Designing a minibinder against a DUF6508 domain

A surface that mixes exposed aromatic rings with charged groups poses a double problem: a binder must cover the rings with nonpolar side chains while leaving the charges either paired or in water. The site studied here was such a surface, on the DUF6508 domain-containing protein of Pseudomonas coleopterorum. None of the binders was made or assayed, and all structures and binding effects are computed predictions.

Target sequence: MVALKPLSKQTIDLVIQRAPPSWPNAKDAKQRAFDPSGLWSFLITVYFTDFMQPFDWQTEFSDGLPSTTDLTLIDHLSLEQLHKLLIAHIRKDHFCTDYLKELVESGYLSKLLARLATLRQAMP

Starting binder, 87 residues: GKRSSLKRLLRKILKIIKEMKNIPIGEEQEKKLIQIENLLEEFFSKDDSIDNRRDKLSLIEILAALFKRAFDDDEVEELIEKVFENQ

Predicted structure:
Amino acid sequence: MVALKPLSKQTIDLVIQRAPPSWPNAKDAKQRAFDPSGLWSFLITVYFTDFMQPFDWQTEFSDGLPSTTDLTLIDHLSLEQLHKLLIAHIRKDHFCTDYLKELVESGYLSKLLARLATLRQAMP
Amino acid sequence: GKRSSLKRLLRKILKIIKEMKNIPIGEEQEKKLIQIENLLEEFFSKDDSIDNRRDKLSLIEILAALFKRAFDDDEVEELIEKVFENQ
Repeated sequence: MVALKPLSKQTIDLVIQRAPPSWPNAKDAKQRAFDPSGLWSFLITVYFTDFMQPFDWQTEFSDGLPSTTDLTLIDHLSLEQLHKLLIAHIRKDHFCTDYLKELVESGYLSKLLARLATLRQAMP
Repeated sequence: GKRSSLKRLLRKILKIIKEMKNIPIGEEQEKKLIQIENLLEEFFSKDDSIDNRRDKLSLIEILAALFKRAFDDDEVEELIEKVFENQ
């Protein structure tokens, strides 16, 4: 297991600030010209900060990523575990068409980012 | 032409990426990220040769890799030509 460089408060704040909007139902969905999920703002932010870091995510998640319908894990994630999990989901999007878009639309990414905000508030 | 306009837009994005490398995380960095976002949105709305979401994600990853390492003007021009050579 490779330790990630710890996220600064400033990086976490920026990622949360630029997170994709939640779409709890179809009539409240906001649309952009190319990116109705707001995904481009999020991807630009995570890739153009030190949020995205190299680690062997395919080996560390070789048993698969946690189910996106089983939310019980989220409340127990440490900051580093959450950081690695978010990176893995972002990396998987390169290999699976519309993967992150679906995580935004289901609300799962929003729940992961809400956990990040909770952990941010507890940082010394 | 249209291709020349898209190359100029990509050059603007790469210039901002170079400028960002020396800016600490914070409000000034956020302004640069917003500028890149706006230019990328304009770039993708005008580019008939890049119409696949996977190609758009690959471009972001390439630009982010340049952000994370040193690069020079020859690398910028080579990247620009590769983007428009794609098959």

The starting binder docked mainly through its second and third helices. Nonpolar side chains covered the target's W40, I44, Y47 and F48, while salt bridges reached its R18, R32 and D98. Each mutant was compared with the parent sequence, meaning the best design up to that point.

1. F44T, L57K and I60W together left the binder's predicted hold on the target far looser than that of the parent sequence. All three original residues had rested against the target's W40, with F44 also touching target F34 and I60 touching target Y47. No reliable docking emerged for the mutant. Shrinking, charging and enlarging the side chains around one tryptophan plausibly spoiled the fit, but the blame could not be apportioned.

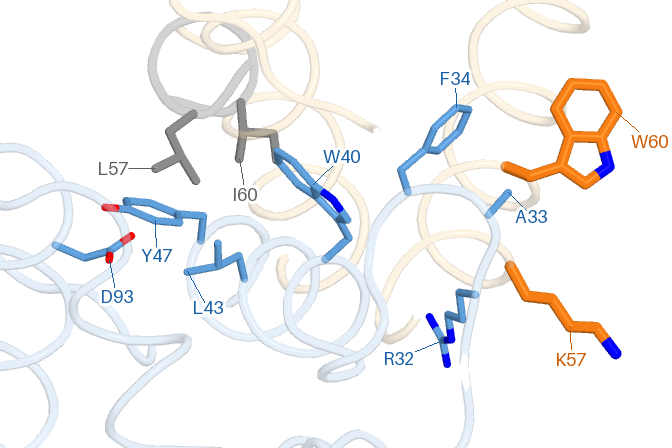
Binder changes I60W and L57K overlaid on the parent's pose near target W40, L43 and Y47, with old side chains gray, new ones orange and target residues blue. Dashes in these pictures mark polar contacts in a single prediction; a bond that most other predictions lack is treated as absent in the text.

2. L57E alone pushed predicted binding sharply downward. Leucine 57, on the binder's third helix, had lain against target W40, and the mutant could not be placed with confidence. Moving a carboxylate out of water and against a ring is costly, and this particular parent may have had too little else to offset that cost.

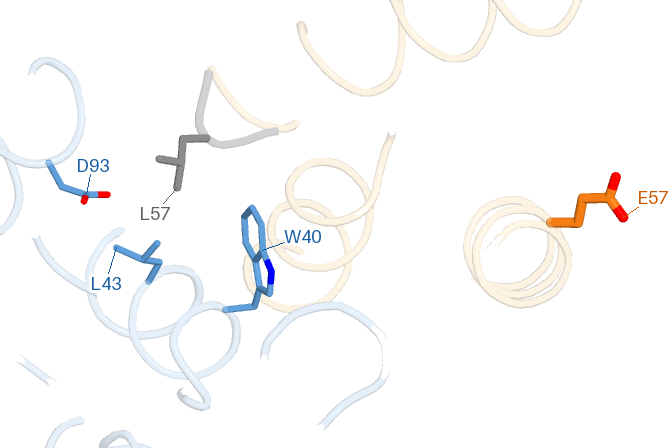
L57E overlaid on the parent's pose beside target W40, L43 and D93.

3. Calculations indicated that L33I, E37M and K68N together disfavored complex formation. L33 had touched target L14 and F48, E37 had paired with target R18 and R32, and K68 had hydrogen-bonded to the target backbone at T49 and M52. The mutant's placement was uncertain. Methionine cannot form salt bridges and asparagine has less reach than lysine, so either might have contributed, as might isoleucine's different shape.

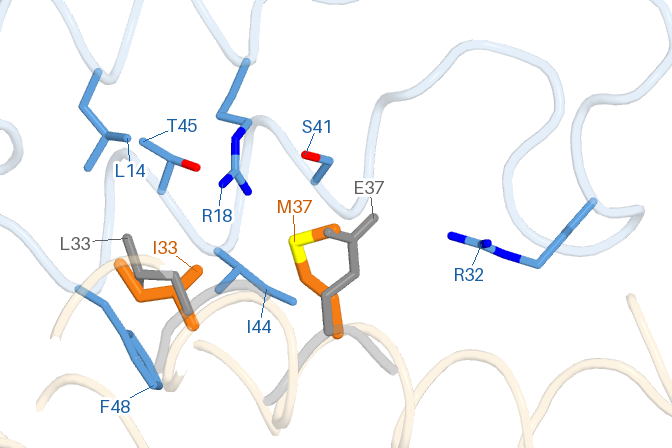
E37M and L33I near target L14, R18, R32 and F48.

4. With I50K, the binder was predicted to bind far more loosely than the parent sequence. I50, on the third helix, had made no lasting contact with the target, and the mutant gave no dependable pose. The contacts did not explain this result.

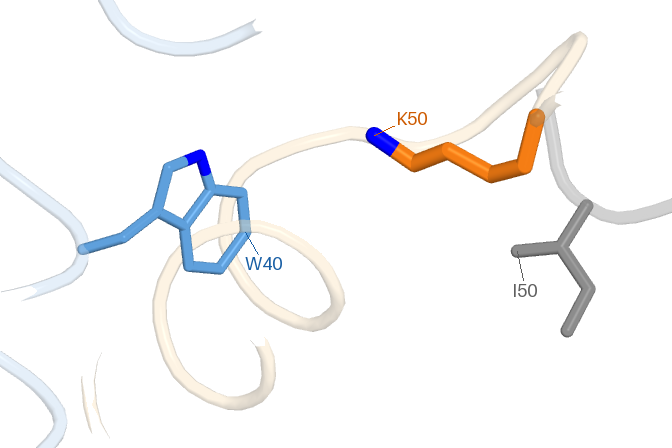
I50K overlaid on the parent's pose, with target W40.

5. After R53L, the binder was expected to bind much more weakly. R53, on the third helix, had formed a salt bridge with target D98, which leucine cannot do. No convincing complex was obtained, suggesting that this charge pair helped to locate the helix.

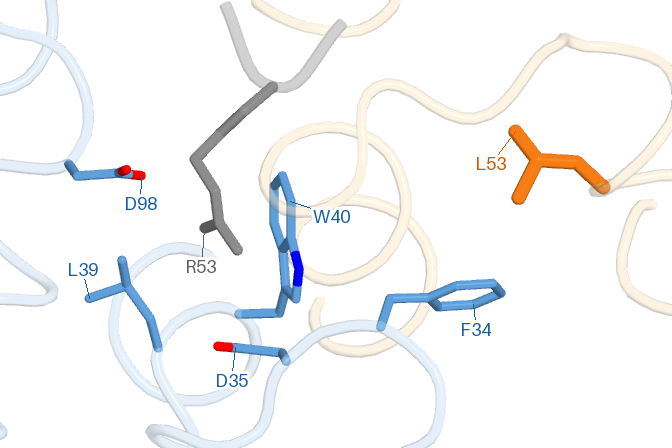
R53L overlaid on the parent's pose near target W40 and D98.

6. Carrying A64F, the binder was modelled as attaching far less firmly. The methyl group of A64 had sat against target Y47 and F48, and the mutant found no trustworthy pose. An alanine at an interface can mark a place where the backbone comes close, and there was probably no room for a ring.

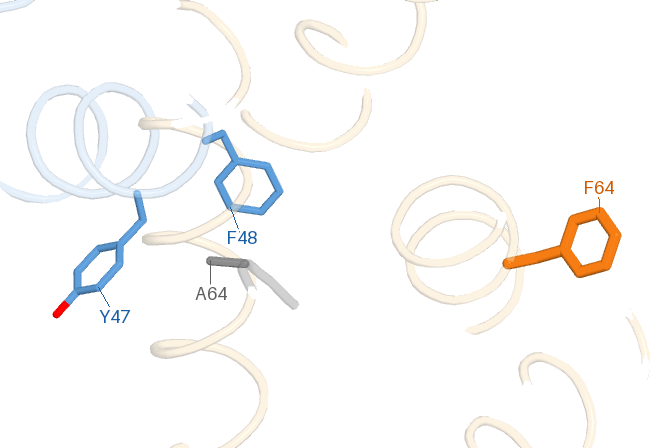
A64F overlaid on the parent's pose against target Y47 and F48.

7. Q29F left the predicted hold far tighter. Q29, on the second helix, had only grazed target L14, F48 and T49, whereas phenylalanine settled against L14 and T49. Nearby, binder I25 gained contact with target L14 and binder E30 paired with target R18, although binder L33 lost target L14 and other packing shifted. The ring probably buried a nonpolar patch that the amide had covered poorly. This mutant became the parent sequence.

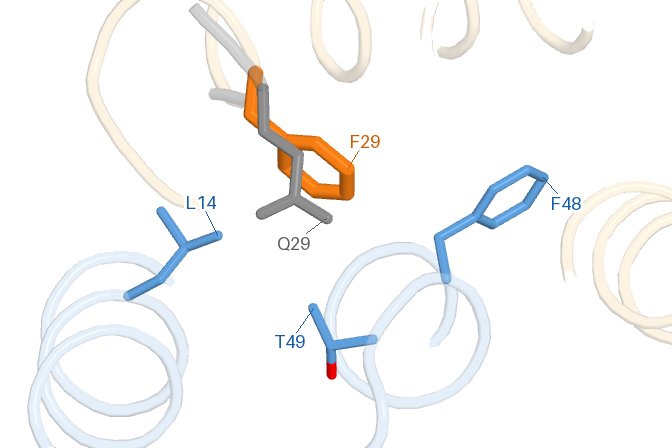
Q29F with target L14, F48 and T49.

8. L33F, E37F and R54M together drove predicted binding steeply downward. Binder residue 33 moved from target R18 and F48 to I44. Residue 37 gave up its salt bridges to target R18 and R32 and its hydrogen bond to S41, lying instead on F34 and W40, while binder M54 met target H94. The pose shifted, and binder F29 and E30 lost contacts. The new nonpolar packing apparently did not repay these losses.

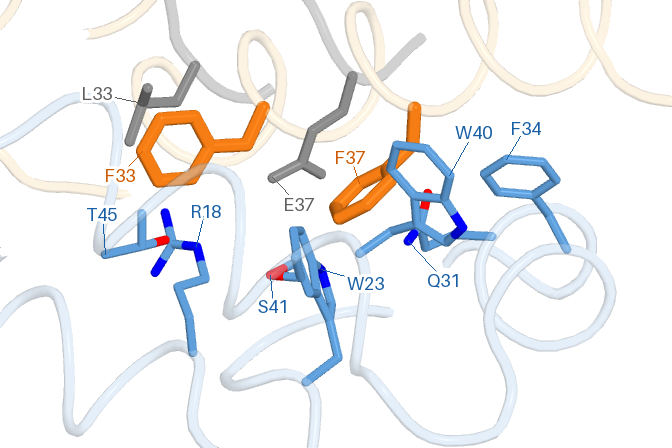
E37F and L33F among target R18, F34, W40 and S41.

9. Calculations indicated that L63A strongly disfavored the complex. In this parent, L63 on the third helix only brushed target F48, yet the mutant could not be docked reliably. So slight a contact did not account for so large an effect.

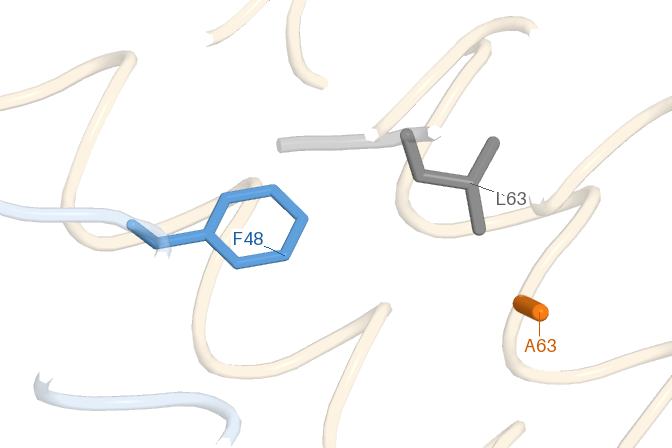
L63A overlaid on the parent's pose beside target F48.

10. With I36V, L57M and F67L, the binder was predicted to bind much more loosely. I36 and F67 had both pressed on target F48, and L57 on target W40 and H94. The mutant's position was unresolved. All three changes kept nonpolar character, so altered size and shape may have mattered, though none was tested alone.

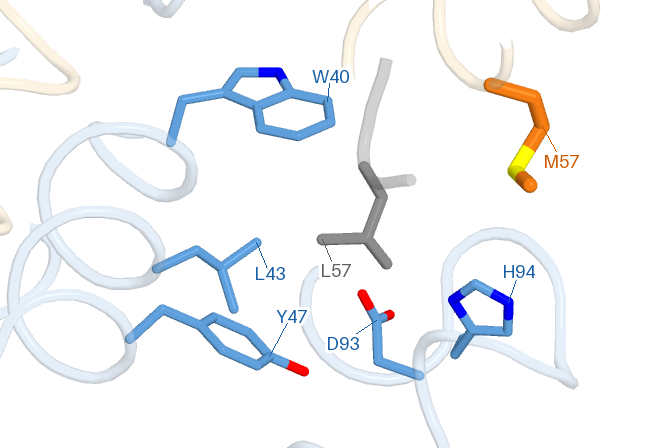
L57M overlaid on the parent's pose near target W40, L43 and H94.

11. After I34E, R53W and A64I, the binder was expected to bind far more weakly. I34 had lain at the fringe of target R18 and R32. In this parent, R53 rested on target W40 and paired with D93, while A64 still faced target Y47 and F48. No credible pose resulted. Losing the charge at 53 and adding bulk at 64 echoed mutants 5 and 6, and either could have sufficed.

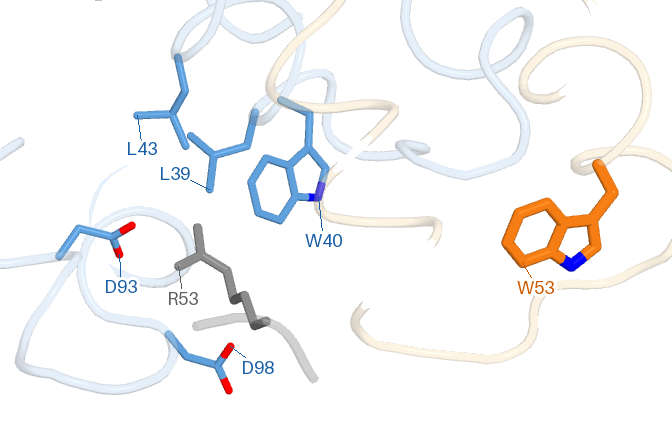
R53W overlaid on the parent's pose near target W40, D93 and D98.

12. Carrying E41D, I50K and E61I, the binder was modelled as attaching more firmly. The shorter D41 lost a hydrogen bond to the backbone of target A33 and scarcely reached F34. K50 found target T97, and I61 replaced hydrogen bonds to target Y47 and H94 with packing on both rings. Binder L33 gained target I44 and T45, and binder R53 switched from target D93 to D98. Isoleucine may have suited the rings better than a carboxylate, but no change was isolated. All three entered the parent sequence, including I50K, which had fared badly alone in mutant 4.

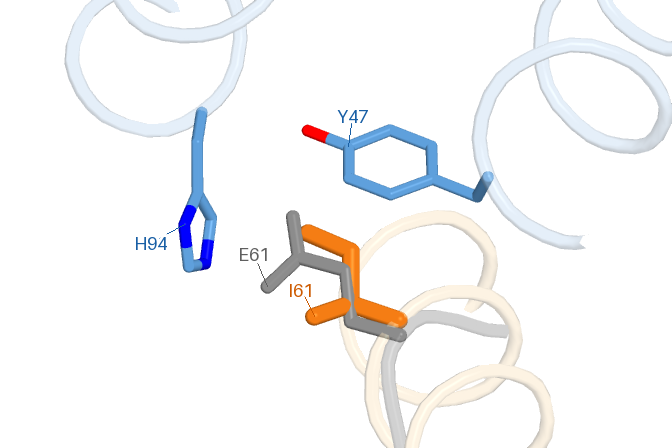
E61I against target Y47 and H94.

13. E37Q left the predicted hold about as it was. Glutamine traded the salt bridge with target R18 for a hydrogen bond and lost the bond to target S41, but still lay against S41 and I44. A polar group of the same length seemed sufficient here, even without a charge. The change was not kept.

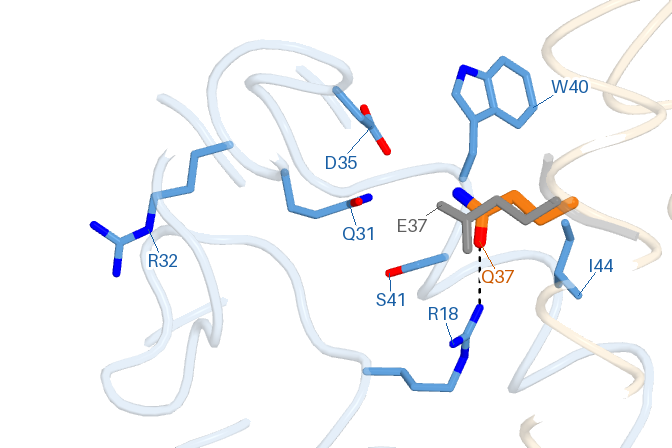
E37Q near target R18, S41 and I44.

14. S5E, E30T and E37Q together barely moved predicted binding. Binder residue 5 stayed clear of the target. T30 kept contact with target L14 but lost the hydrogen bond to Q17 and the salt bridge to R18. Q37 bonded to target R18, S41 and the S37 backbone, and binder S58 to target H94. Either the charge pairs with R18 were worth little or the new bonds compensated. The parent sequence stood.

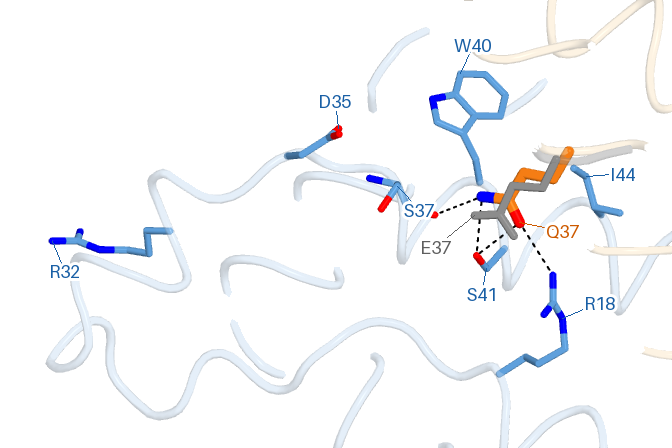
E37Q with target R18, S37 and S41.

15. Calculations indicated that L57F strongly disfavored complex formation. Leucine had touched target W40, L43 and H94; phenylalanine kept the last two but left W40 for D93. Binder L33 also lost target T45, and binder K50 lost target T97. A ring with no polar group may have shielded the D93 carboxylate from water without offering it a partner.

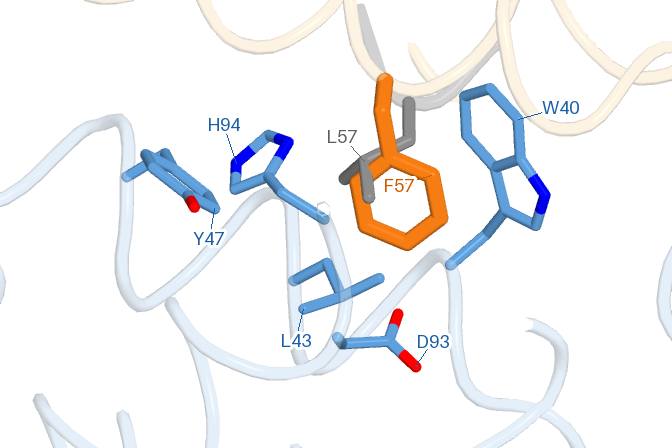
L57F among target W40, L43, D93 and H94.

16. With K56R, L57Y and L63A, the binder was predicted to bind much like the parent sequence, which was retained. R56 stayed on target W40, and A63, like the leucine before it, only skimmed target F48. Y57 kept leucine's contacts and hydrogen-bonded to target D93 and the I90 backbone. The T45 and T97 contacts vanished as in mutant 15, so the hydroxyl and the retained W40 contact were likelier reasons for the difference, though the accompanying changes prevented a clean comparison. L63A, costly in mutant 9, was tolerated in this setting.

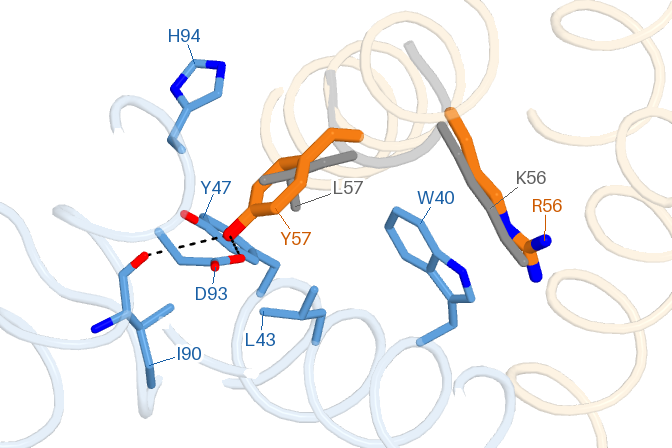
L57Y and K56R near target W40, I90, D93 and H94.

17. After L33S, D47W and K68V, the binder was expected to bind much more loosely. L33 had spanned target R18, I44, T45 and F48, K68 had bonded to the target backbone at Y47, T49 and M52, and the binder's loop residue D47 had no stable contact. The mutant could not be positioned with confidence. Serine is too small to fill leucine's place and valine has no side-chain donor, so both were plausible causes.

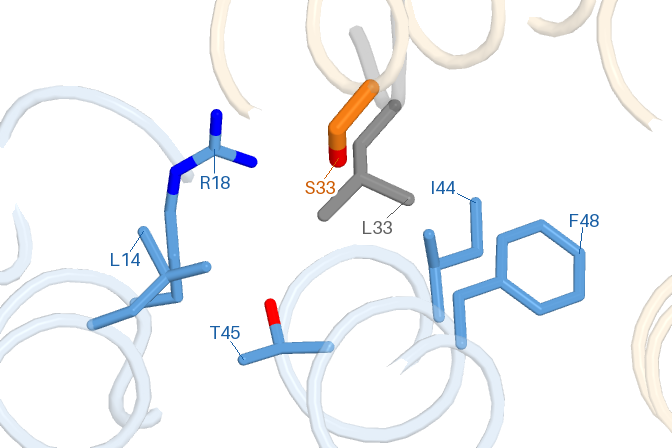
L33S near target R18, I44, T45 and F48.

18. Carrying E37Q, L57E and F67H, the binder was modelled as attaching with about equal firmness, and the parent sequence remained. Q37 again bonded to target R18, and H67 kept a ring against target F48. E57 lay along target W40 and L43 and bonded to the H94 backbone, despite approaching the like charge of D93. The contrast with mutant 2 suggested that the remodelled interface, or the accompanying changes, could absorb this charge.

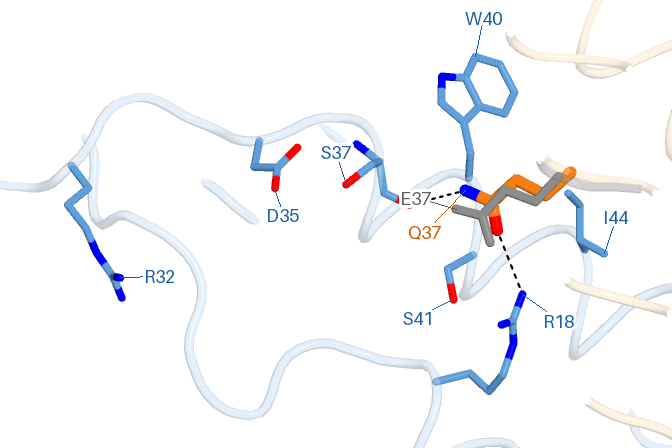
E37Q near target R18, S37, W40 and I44.

19. K46V left the predicted hold essentially unchanged. K46, in a binder loop, had only grazed target F34, and valine made no lasting contact. Binder F29 and L63 gained contact with target F48 without evident benefit. This peripheral position seemed to contribute little, and the change was not adopted.

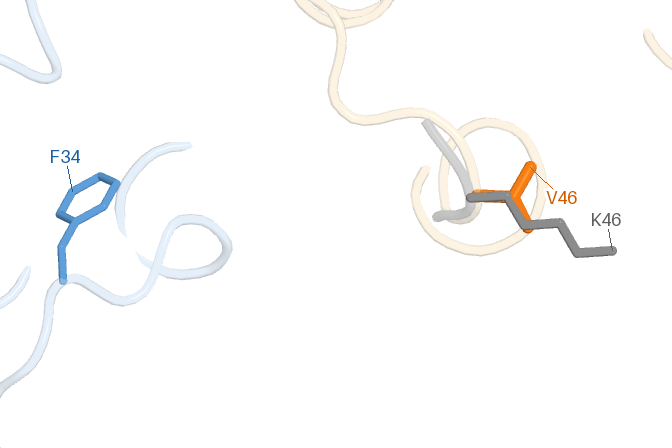
K46V with target F34.

The best design overall was mutant 12, which carried Q29F, E41D, I50K and E61I. It had a confidently modelled interface and was predicted to bind far better than the starting binder.

Final sequence: GKRSSLKRLLRKILKIIKEMKNIPIGEEFEKKLIQIENLLDEFFSKDDSKDNRRDKLSLIIILAALFKRAFDDDEVEELIEKVFENQ

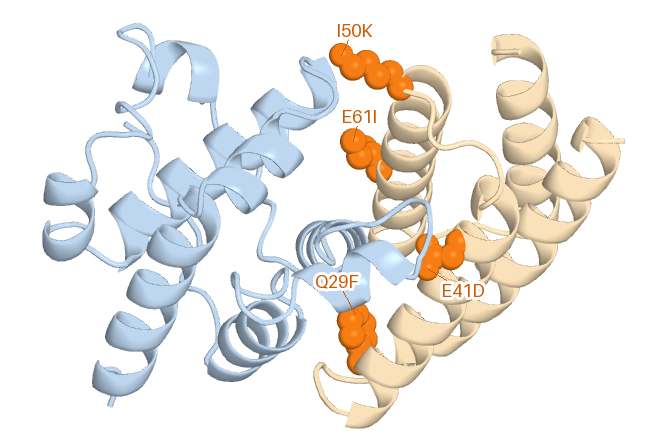
The final complex, with the target pale blue, the binder pale orange and the side chains that differ from the start as orange spheres.

The predictions favored broad nonpolar cover of this target. The clearest gain came from an aromatic ring at binder position 29, against target L14 and T49. Binder I17, L33, I36 and F67 surrounded target F48, while I60, I61 and a small residue at 64 covered target Y47. Position 57, beside target W40, was sensitive: leucine served throughout, and tyrosine or glutamate was tolerated only in later combinations.

Around that core, the models favored arginine at binder position 53 for target D93 or D98, and glutamate or glutamine at 37 for target R18. Lysine at 68 bonded to the target backbone, though its value was never isolated. The predictions argued against bulk at 64, phenylalanine at 57 and loss of the charge at 53 and, less directly, against replacing L33 or making 37 nonpolar. Changes at 50, 57 and 63 fared differently in different backgrounds, so each needs judging in the sequence that will carry it.